The target is a Tat pathway signal sequence domain protein from Ectothiorhodospiraceae, possibly a single domain of it.

Target sequence: MLVLTAAGAQPGEVAVELNRLDNRDNGNCRAYMVFENGSDQHFSVFQLDLVLFDGDGIIEQRLAVEAGPLDAGKTVVKLFDIEGLGCDRIGRILLNAVIECRTENGPAEGCTRRTRVSARTETPFFK

Starting binder sequence: MNDDDYNAWKPIEEDGTSKYSMIITDDLYAVILVPPTDGEIGTLTYFLSDENGNKLSEEETEPYDKKDKDQIRRVFRAVVKEVEEQ

The predicted pose of the binder on its target:
């Protein structure tokens, strides 16, 4: 009896990896996020609701990020600055929801459920 | 960094004004300001800035339609296209 395991991408999923956090001289923290769109859909809108916790688990900041467009089957890197908060003050980051995702066929459903998160940083990125 | 590295943007609260920012290159930002308004049509102002908030372009202003959920996105994409064409 063969047991087949799928390595890598699952159909219809978007993988979001927190790849790097970089302290800026102005006191901001720059986040590098890698988006792998494992679906056959192009997302013209892909909005993330992120919650940043400090080292004690207290919410420091909540922000929305527009990461679209995300082309079907492609991997891209998106950057944004977390203003007024040095990287060392971020204990972990929660993807609370994908607030909106939109394809050429209109709004898509289930984008939060279809999104997987990971981190290469010491700072965890979870859903 | 290639052009795809700088497509993410986010709102920021500053004393009642909605501020949206997007990294274009390592030290170049597109910034959009939307002051509060009671009506359905407000004002949208945008410009380029550096990492320290110094303006690097003249401000451009246009009417902002609160019902248009895509206007911020369209403005950012137009700004990026204009910068890439210079």
């Amino acid at each position: 009896m063969l047991v087949l395991t799928a390595a890598g991408a699952q159909p219809g999923e978007v993988a979001v990896e927190l790849n790097r956090l970089d302290n800026r001289d102005n006191g901001n923290c720059r986040a590098y996020m890698v988006f792998e769109n494992g679906s056959d859909q192009h997302f013209s809108v892909f909005q993330l609701d992120l919650v940043l916790f400090d080292g004690d688990g207290i919410i420091e900041q909540r922000l929305a990020v527009e990461a679209g467009p995300l082309d079907a089957g492609k991997t891209v890197v998106k950057l944004f600055d977390i203003e007024g908060l040095g990287c060392d003050r971020i204990g972990r980051i929660l993807l609370n929801a994908v607030i909106e995702c939109r394809t050429e066929n209109g709004p898509a459903e289930g984008c939060t459920r279809r999104t997987r998160v990971s981190a290469r940083t010491e700072t965890p990125f979870f859903k | 960094m290639n052009d795809d590295d700088y497509n993410a943007w986010k709102p920021i609260e500053e004393d009642g004004t909605s501020k949206y920012s997007m990294i274009i290159t390592d030290d170049l930002y597109a910034v959009i300001l939307v002051p509060p308004t009671d009506g359905e049509i407000g004002t949208l102002t945008y410009f380029l800035s550096d990492e320290n908030g110094n303006k690097l372009s003249e401000e451009e202003t246009e009417p902002y339609d609160k019902k248009d959920k895509d206007q911020i996105r369209r403005v950012f994409r137009a700004v990026v296209k204009e910068v890439e064409e210079q």

All structures and outcomes here are computed predictions, and none has been measured in an assay.

The first mutant carries the replacements Asp3Glu and Ile23Leu. One would expect it to bind much more weakly than the starting design. The binder's Asp3, in a loop, has no lasting contact to lose, whereas its Ile23, on the second strand, rests against target Arg30, Leu79, Phe80 and Asp81. Leucine's different branching may fit there less well, but the mutant cannot be placed reliably on the target, so the cause is uncertain.

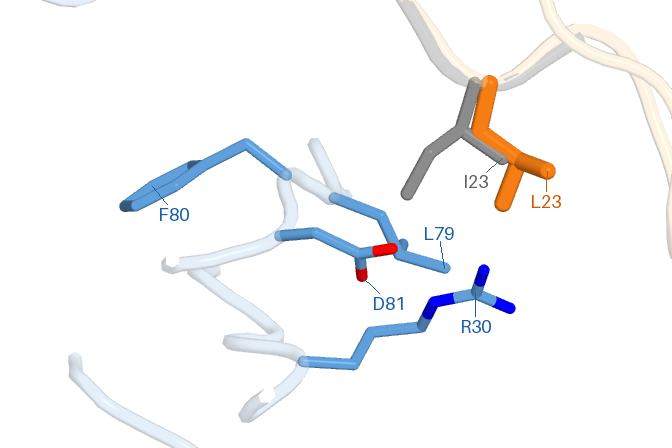
Ile23Leu, laid onto the earlier pose, near target Arg30, Leu79, Phe80 and Asp81, with the old side chain gray, the new one orange and target residues blue. Here and below, any dashes link polar atoms that lie close in one sampled model; the text goes by what most predictions agree on, which may be fewer bonds.

The Pro11Leu and Ser49Arg mutant is set against the starting design, and its predicted binding is far superior. On the binder's fourth strand, Arg49 forms a salt bridge with target Glu83, where serine had no steady partner. On its first strand, Pro11 grazed target Ala64, and leucine instead grazes Arg62 and Leu63. The binder shifts, its Asn7 gaining a hydrogen bond to the backbone of target Leu79. Both the new charge pair and the removal of a proline, which suits strands poorly, may contribute. This mutant becomes the working design.

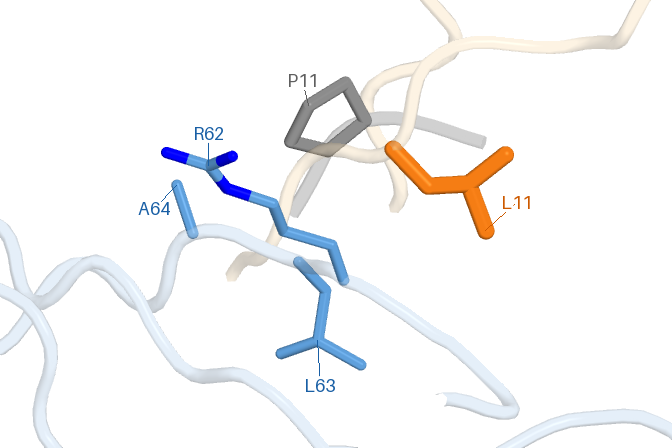
Pro11Leu beside target Arg62, Leu63 and Ala64.

Predicted binding after Trp9Phe and Leu11Ile is much weaker. In the working design, Trp9 of the first strand lies against target Val65, Phe80 and Asp81 and hydrogen-bonds to the Asp81 backbone. Phenylalanine is smaller and has no ring NH to donate. Since Leu11 only brushes the target, the tryptophan is the likelier loss, though no dependable pose emerges to show it.

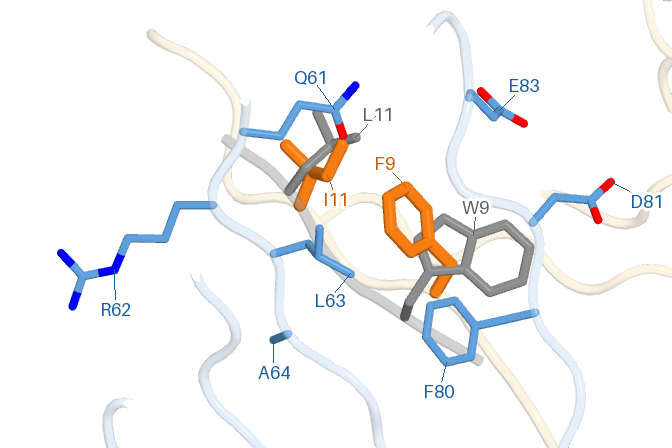
Trp9Phe and Leu11Ile with target Gln61 to Ala64, Phe80, Asp81 and Glu83.

The computed binding call for Asp3Trp with Trp9Met is a large loss. The binder's Asp3 makes only glancing contact with target Pro69. Methionine keeps position 9 hydrophobic but offers neither a flat ring nor a side-chain hydrogen-bond donor, which may be why this mutant also finds no convincing placement.

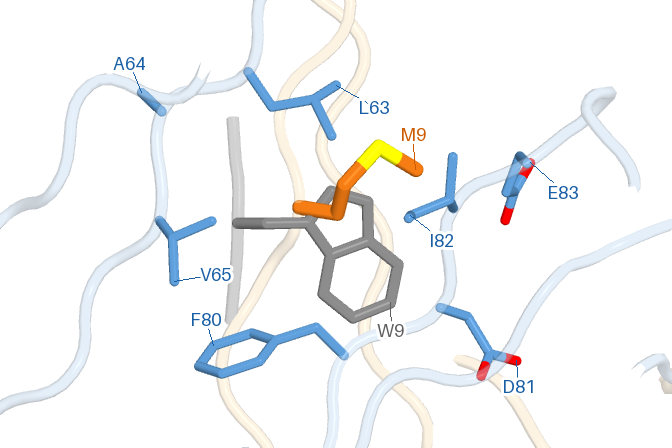
Trp9Met with target Leu63 to Val65 and Phe80 to Glu83.

With Asp4Gln and Asp70Asn, predicted binding comes out much weaker than for the working design. Asp70, on the binder's helix, forms a salt bridge with target Arg102, and neutral asparagine holds no contact. Gln4 gives up the aspartate's light touch on target Pro69 and Lys78, and the binder's Tyr6 and Asn7 lose hydrogen bonds too. The missing charge pair is a plausible cause, though not an isolated one.

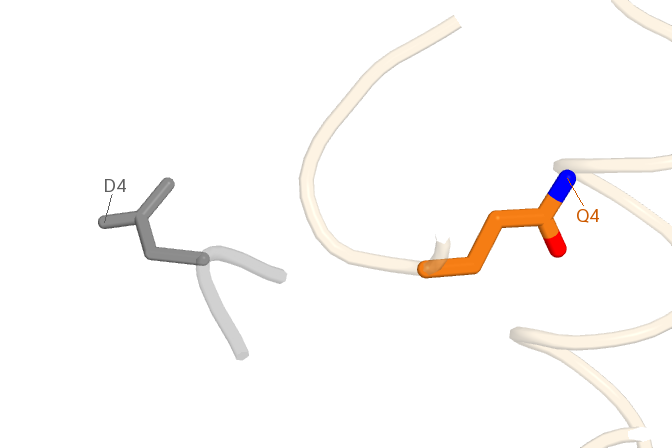
Asp4Gln, with the old binder laid onto the new pose and no target residue close enough to draw.

One would expect the Asn7Gln and Lys10Arg mutant to bind far more weakly than the working design. Gln7 preserves the loop's hydrogen bond to the backbone of target Leu79, and Arg10 preserves the first strand's backbone pairing with target Ala64. Both add packing, but the binder's Tyr6 loses its contact with target Glu66 and its hydrogen bond to Lys78. The longer side chains may unsettle this loop.

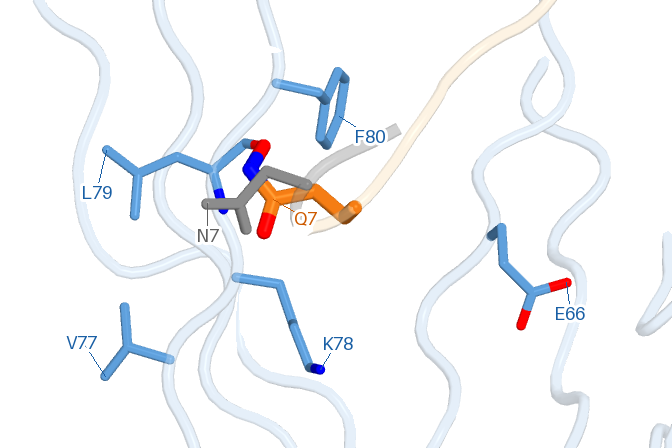
Asn7Gln with target Glu66 and Val77 to Phe80.

When Asp3Ser with Asp26His is set against the working design, its modelled binding is far inferior. Asp26, in a binder loop, forms a salt bridge with target Arg30, while histidine merely skims Arg24 and Arg30. A mostly neutral ring is presumably a poor partner for these arginines. Ser3 also drops the aspartate's faint contact with target Pro69.

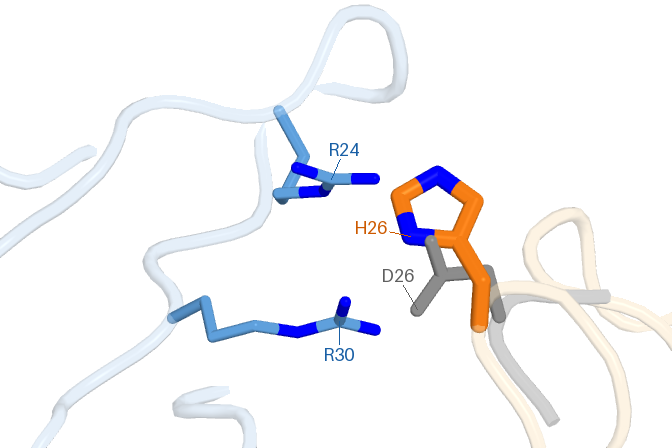
Asp26His beside target Arg24 and Arg30.

Binding after Trp9Asn and Arg73Gln is predicted to be much weaker. Asparagine can donate a hydrogen bond, but it is too small to cover target Val65 and Phe80 as tryptophan does. Arg73, on the binder's helix, only brushes target Ser44, Gly68 and Pro69. No reliable pose is obtained, so their shares in the loss are unknown.

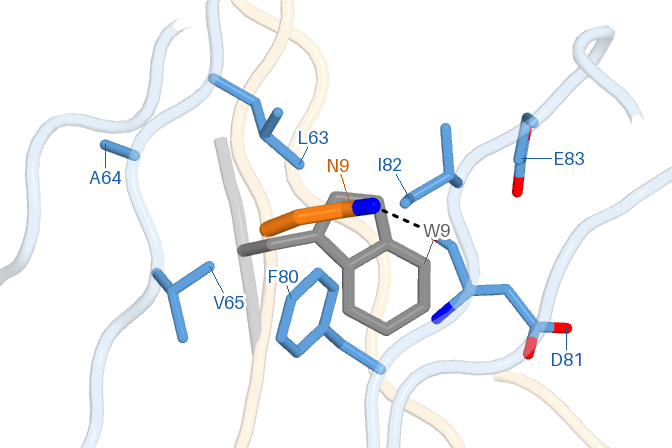
Trp9Asn with target Leu63 to Val65 and Phe80 to Glu83.

For Asn7Ile with Trp9Tyr, the predicted binding call is a large loss. Tyr9 retains the hydrogen bond to the backbone of target Asp81 and adds one to Glu83. Ile7 spreads over target Phe35, Val65, Glu66 and Lys78 to Phe80. The binder's Tyr6, however, loses its hold on target Glu66 and Lys78. The added contacts do not account for the result, and they caution against judging an interface by how much it touches.

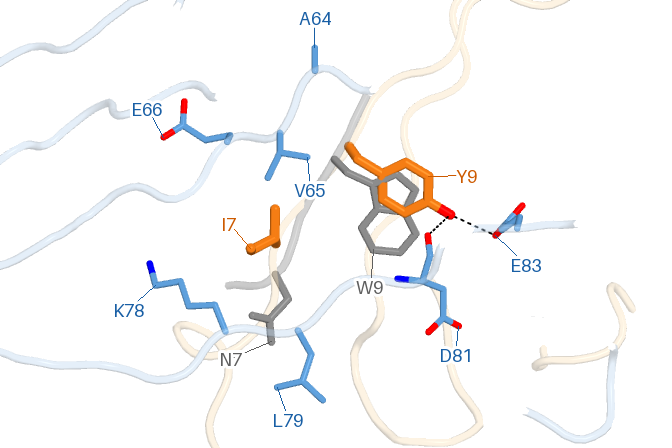
Trp9Tyr and Asn7Ile with target Ala64 to Glu66, Lys78, Leu79, Asp81 and Glu83.

With Asn7Phe and Glu51Lys, modelled binding comes out far weaker than for the working design. Phe7 lies against target Val65, Glu66, Lys78 and Leu79 but lacks the asparagine's hydrogen bond. In another binder loop, Lys51 trades the glutamate's salt bridge with target Arg24 for one with Asp25. The binder's Tyr6 again loses its bond to target Lys78, as in every mutant with a larger residue 7, which suggests that extra bulk disturbs the loop.

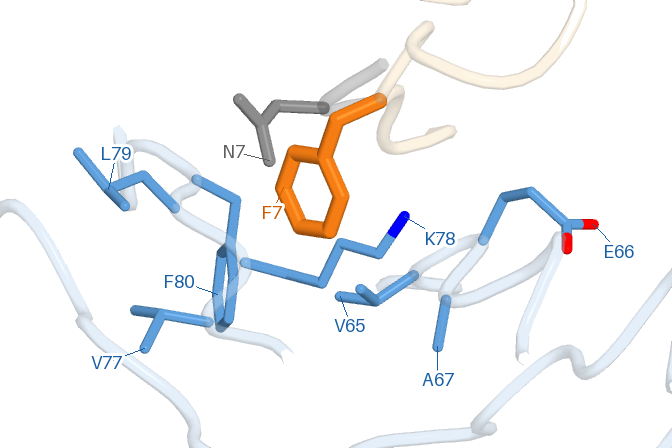
Asn7Phe with target Val65 to Ala67 and Val77 to Phe80.

One would expect Asp4Glu with Asp26Glu to bind much less tightly than the working design. Both replacements keep the charge and lengthen the side chain. The binder's Glu4 comes close to target Asp71, a like charge, and its Glu26 pairs with target Arg24 instead of Arg30. Where a carboxylate sits appears to matter as much as its presence.

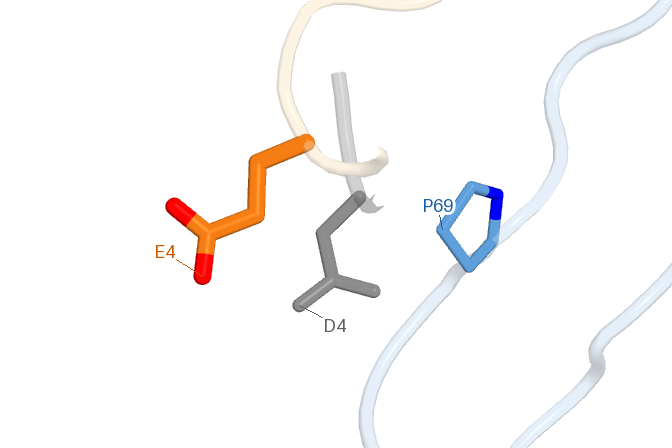
Asp4Glu near target Pro69.

The Arg49Gln and Arg73Gln mutant, set against the working design, is predicted to be far inferior in binding. Neither glutamine keeps a steady contact. The salt bridge from binder position 49 to target Glu83 disappears, as do the light contacts of Arg73 and the hydrogen bonds of the binder's Tyr6 and Asn7. This fits a need for positive charge opposite Glu83, though Arg73 may matter too.

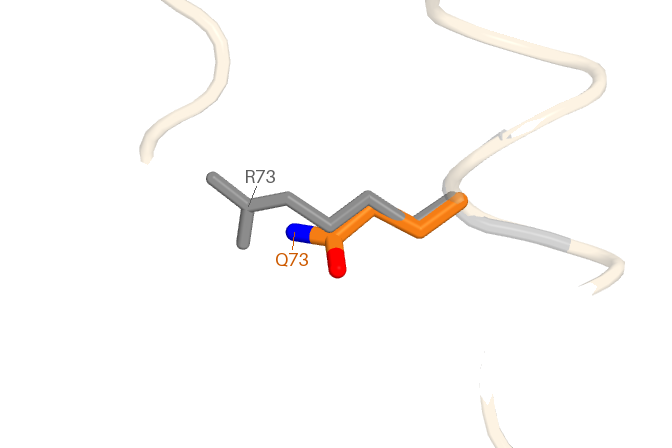
Arg73Gln, with the old binder laid onto the new pose and no target residue within drawing range.

Computed binding after Lys19Gln and Arg49Lys is much weaker. Lys19, on the binder's second strand, shares target Glu83 with Arg49. Lys49 maintains its salt bridge, but Gln19 only grazes the glutamate. The acid may need both positive partners, or lysine may be an imperfect substitute for arginine's broad guanidinium group.

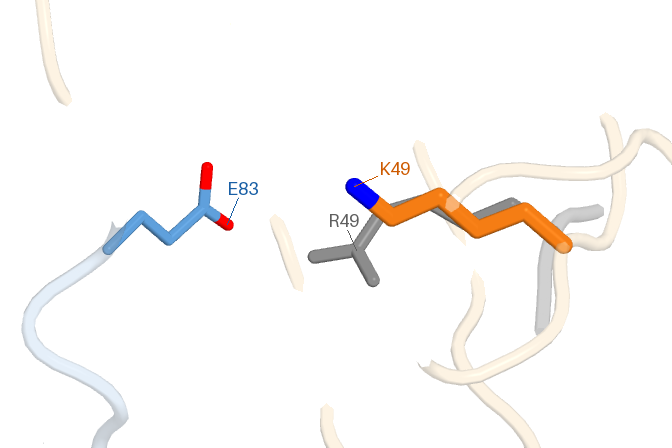
Arg49Lys beside target Glu83.

The modelled binding call for Tyr29Phe with Glu51Asp is a large loss. Tyr29, on the binder's third strand, hydrogen-bonds to target Arg30 and Asp81. Without the hydroxyl, the ring hardly reaches Arg30. Asp51 forms salt bridges with target Arg24 and Arg30, yet the binder shifts and its Tyr6 and Asn7 lose hydrogen bonds. The hydroxyl may help hold the pose, though the shorter acid could also move it.

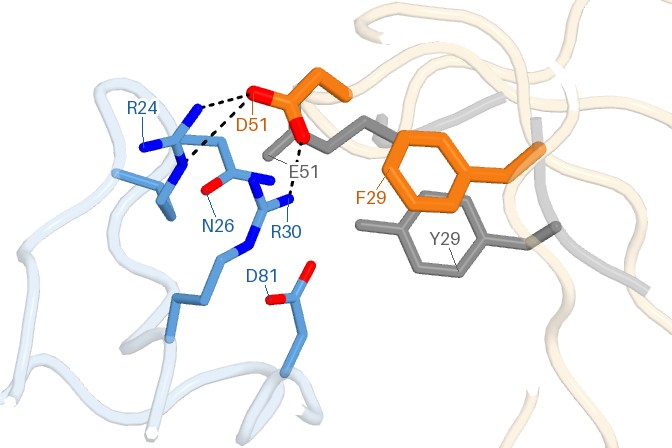
Glu51Asp and Tyr29Phe with target Arg24, Asn26, Arg30 and Asp81.

With Lys19Arg and Ile23Ala, predicted binding comes out much weaker than for the working design. Although still positive, the binder's Arg19 fails to keep the salt bridge with target Glu83. Ala23 scarcely reaches target Leu79, on which isoleucine rests. The second strand thus gives up both a charge pair and hydrophobic packing, and either could be costly.

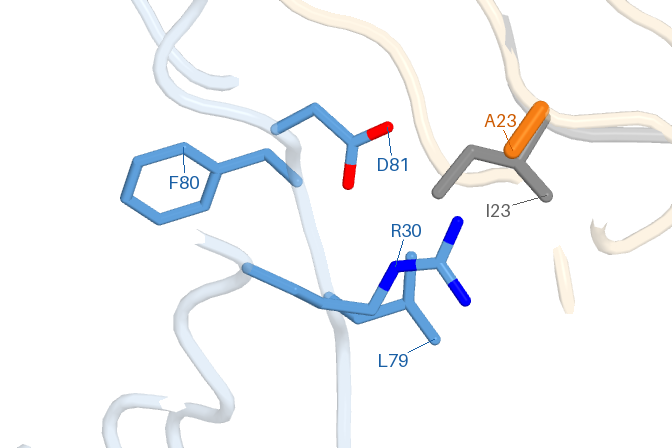
Ile23Ala with target Arg30, Leu79, Phe80 and Asp81.

One would expect the Lys19Arg and Glu51Trp mutant to bind more weakly than the working design. Arg19 again leaves target Glu83. Trp51 lies against target Asp25 and Asn26 and keeps the backbone hydrogen bond to Asn26, but it cannot form the salt bridge with Arg24. The added packing apparently does not repay the lost charge pairs.

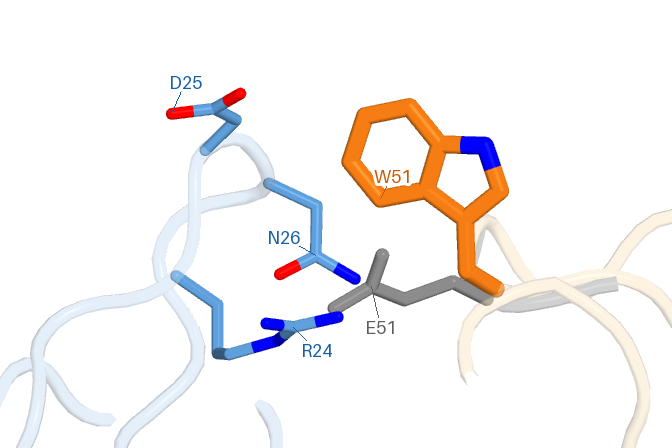
Glu51Trp beside target Arg24, Asp25 and Asn26.

Set against the working design, the Lys10Ala and Leu11Ile mutant shows superior predicted binding. Ala10 keeps the backbone hydrogen bond with target Ala64, which needs no long side chain. Ile11 settles against target Leu63, which leucine only brushed, and its β-branched shape suits a strand. Neither replacement can be credited alone, but the earlier loss with Leu11Ile now seems more attributable to Trp9Phe. This mutant becomes the working design.

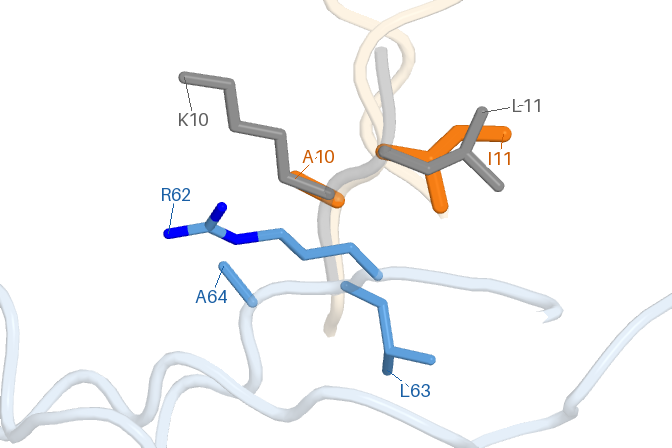
Lys10Ala and Leu11Ile with target Arg62, Leu63 and Ala64.

Binding after Asp26Leu and Glu51Lys is predicted to be weaker. Leu26 hydrogen-bonds to target Arg30 through its backbone but forfeits the salt bridge, and Lys51 again pairs with target Asp25 in place of Arg24. The binder shifts, its Trp9 gaining a backbone bond to target Glu66 while its Asp3 loses Pro69 and Lys78. Removing both acids from beside the target's arginines probably explains the decline, and the working design stands.

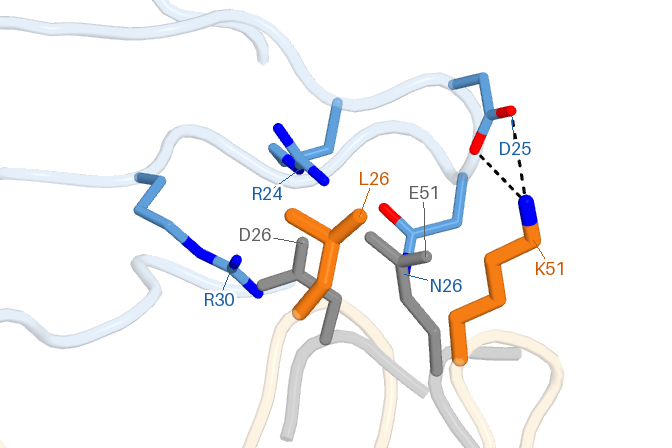
Glu51Lys and Asp26Leu with target Arg24, Asp25, Asn26 and Arg30.

The best design overall carries Lys10Ala, Pro11Ile (by way of leucine) and Ser49Arg. It has a confidently modelled interface and is predicted to bind far better than the starting design.

Final binder sequence: MNDDDYNAWAIIEEDGTSKYSMIITDDLYAVILVPPTDGEIGTLTYFLRDENGNKLSEEETEPYDKKDKDQIRRVFRAVVKEVEEQ

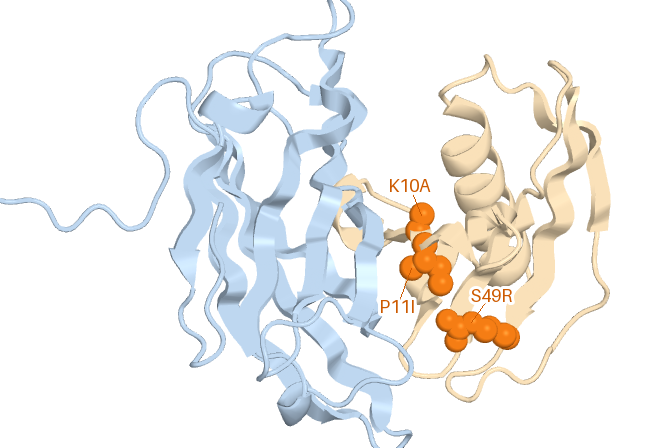
The whole final complex, with the target pale blue, the binder pale orange and the side chains that differ from the start as orange spheres.

Because every mutant combines replacements, the preferences at single positions remain inferences. The predictions favor a first binder strand that pairs with the target's backbone, through Ala8 to target Glu66 and Ala10 to target Ala64. Along it they favor tryptophan at position 9, covering target Leu63, Val65 and Phe80 and bonding to Asp81, and isoleucine at 11 against Leu63. In the preceding loop, a compact asparagine at 7 bonds to target Leu79 and appears to leave the binder's Tyr6 free to engage Glu66 and Lys78. The binder's Ile23 supplies hydrophobic contact with target Leu79, and its Tyr29 a hydroxyl for Arg30 and Asp81.

Around this core, the predictions favor matched charges of the right length: binder Lys19 and Arg49 for target Glu83, Asp26 for Arg30, Glu51 for Arg24 and Asp70 for Arg102. In the final model, binder Asp4 also pairs with target Lys74, and Arg73 with Glu66. The predictions weigh against replacing Trp9, enlarging residue 7, and neutralizing or reversing the paired charges. Even replacements that keep the charge, or that add contacts, often accompany weaker predicted binding to this target.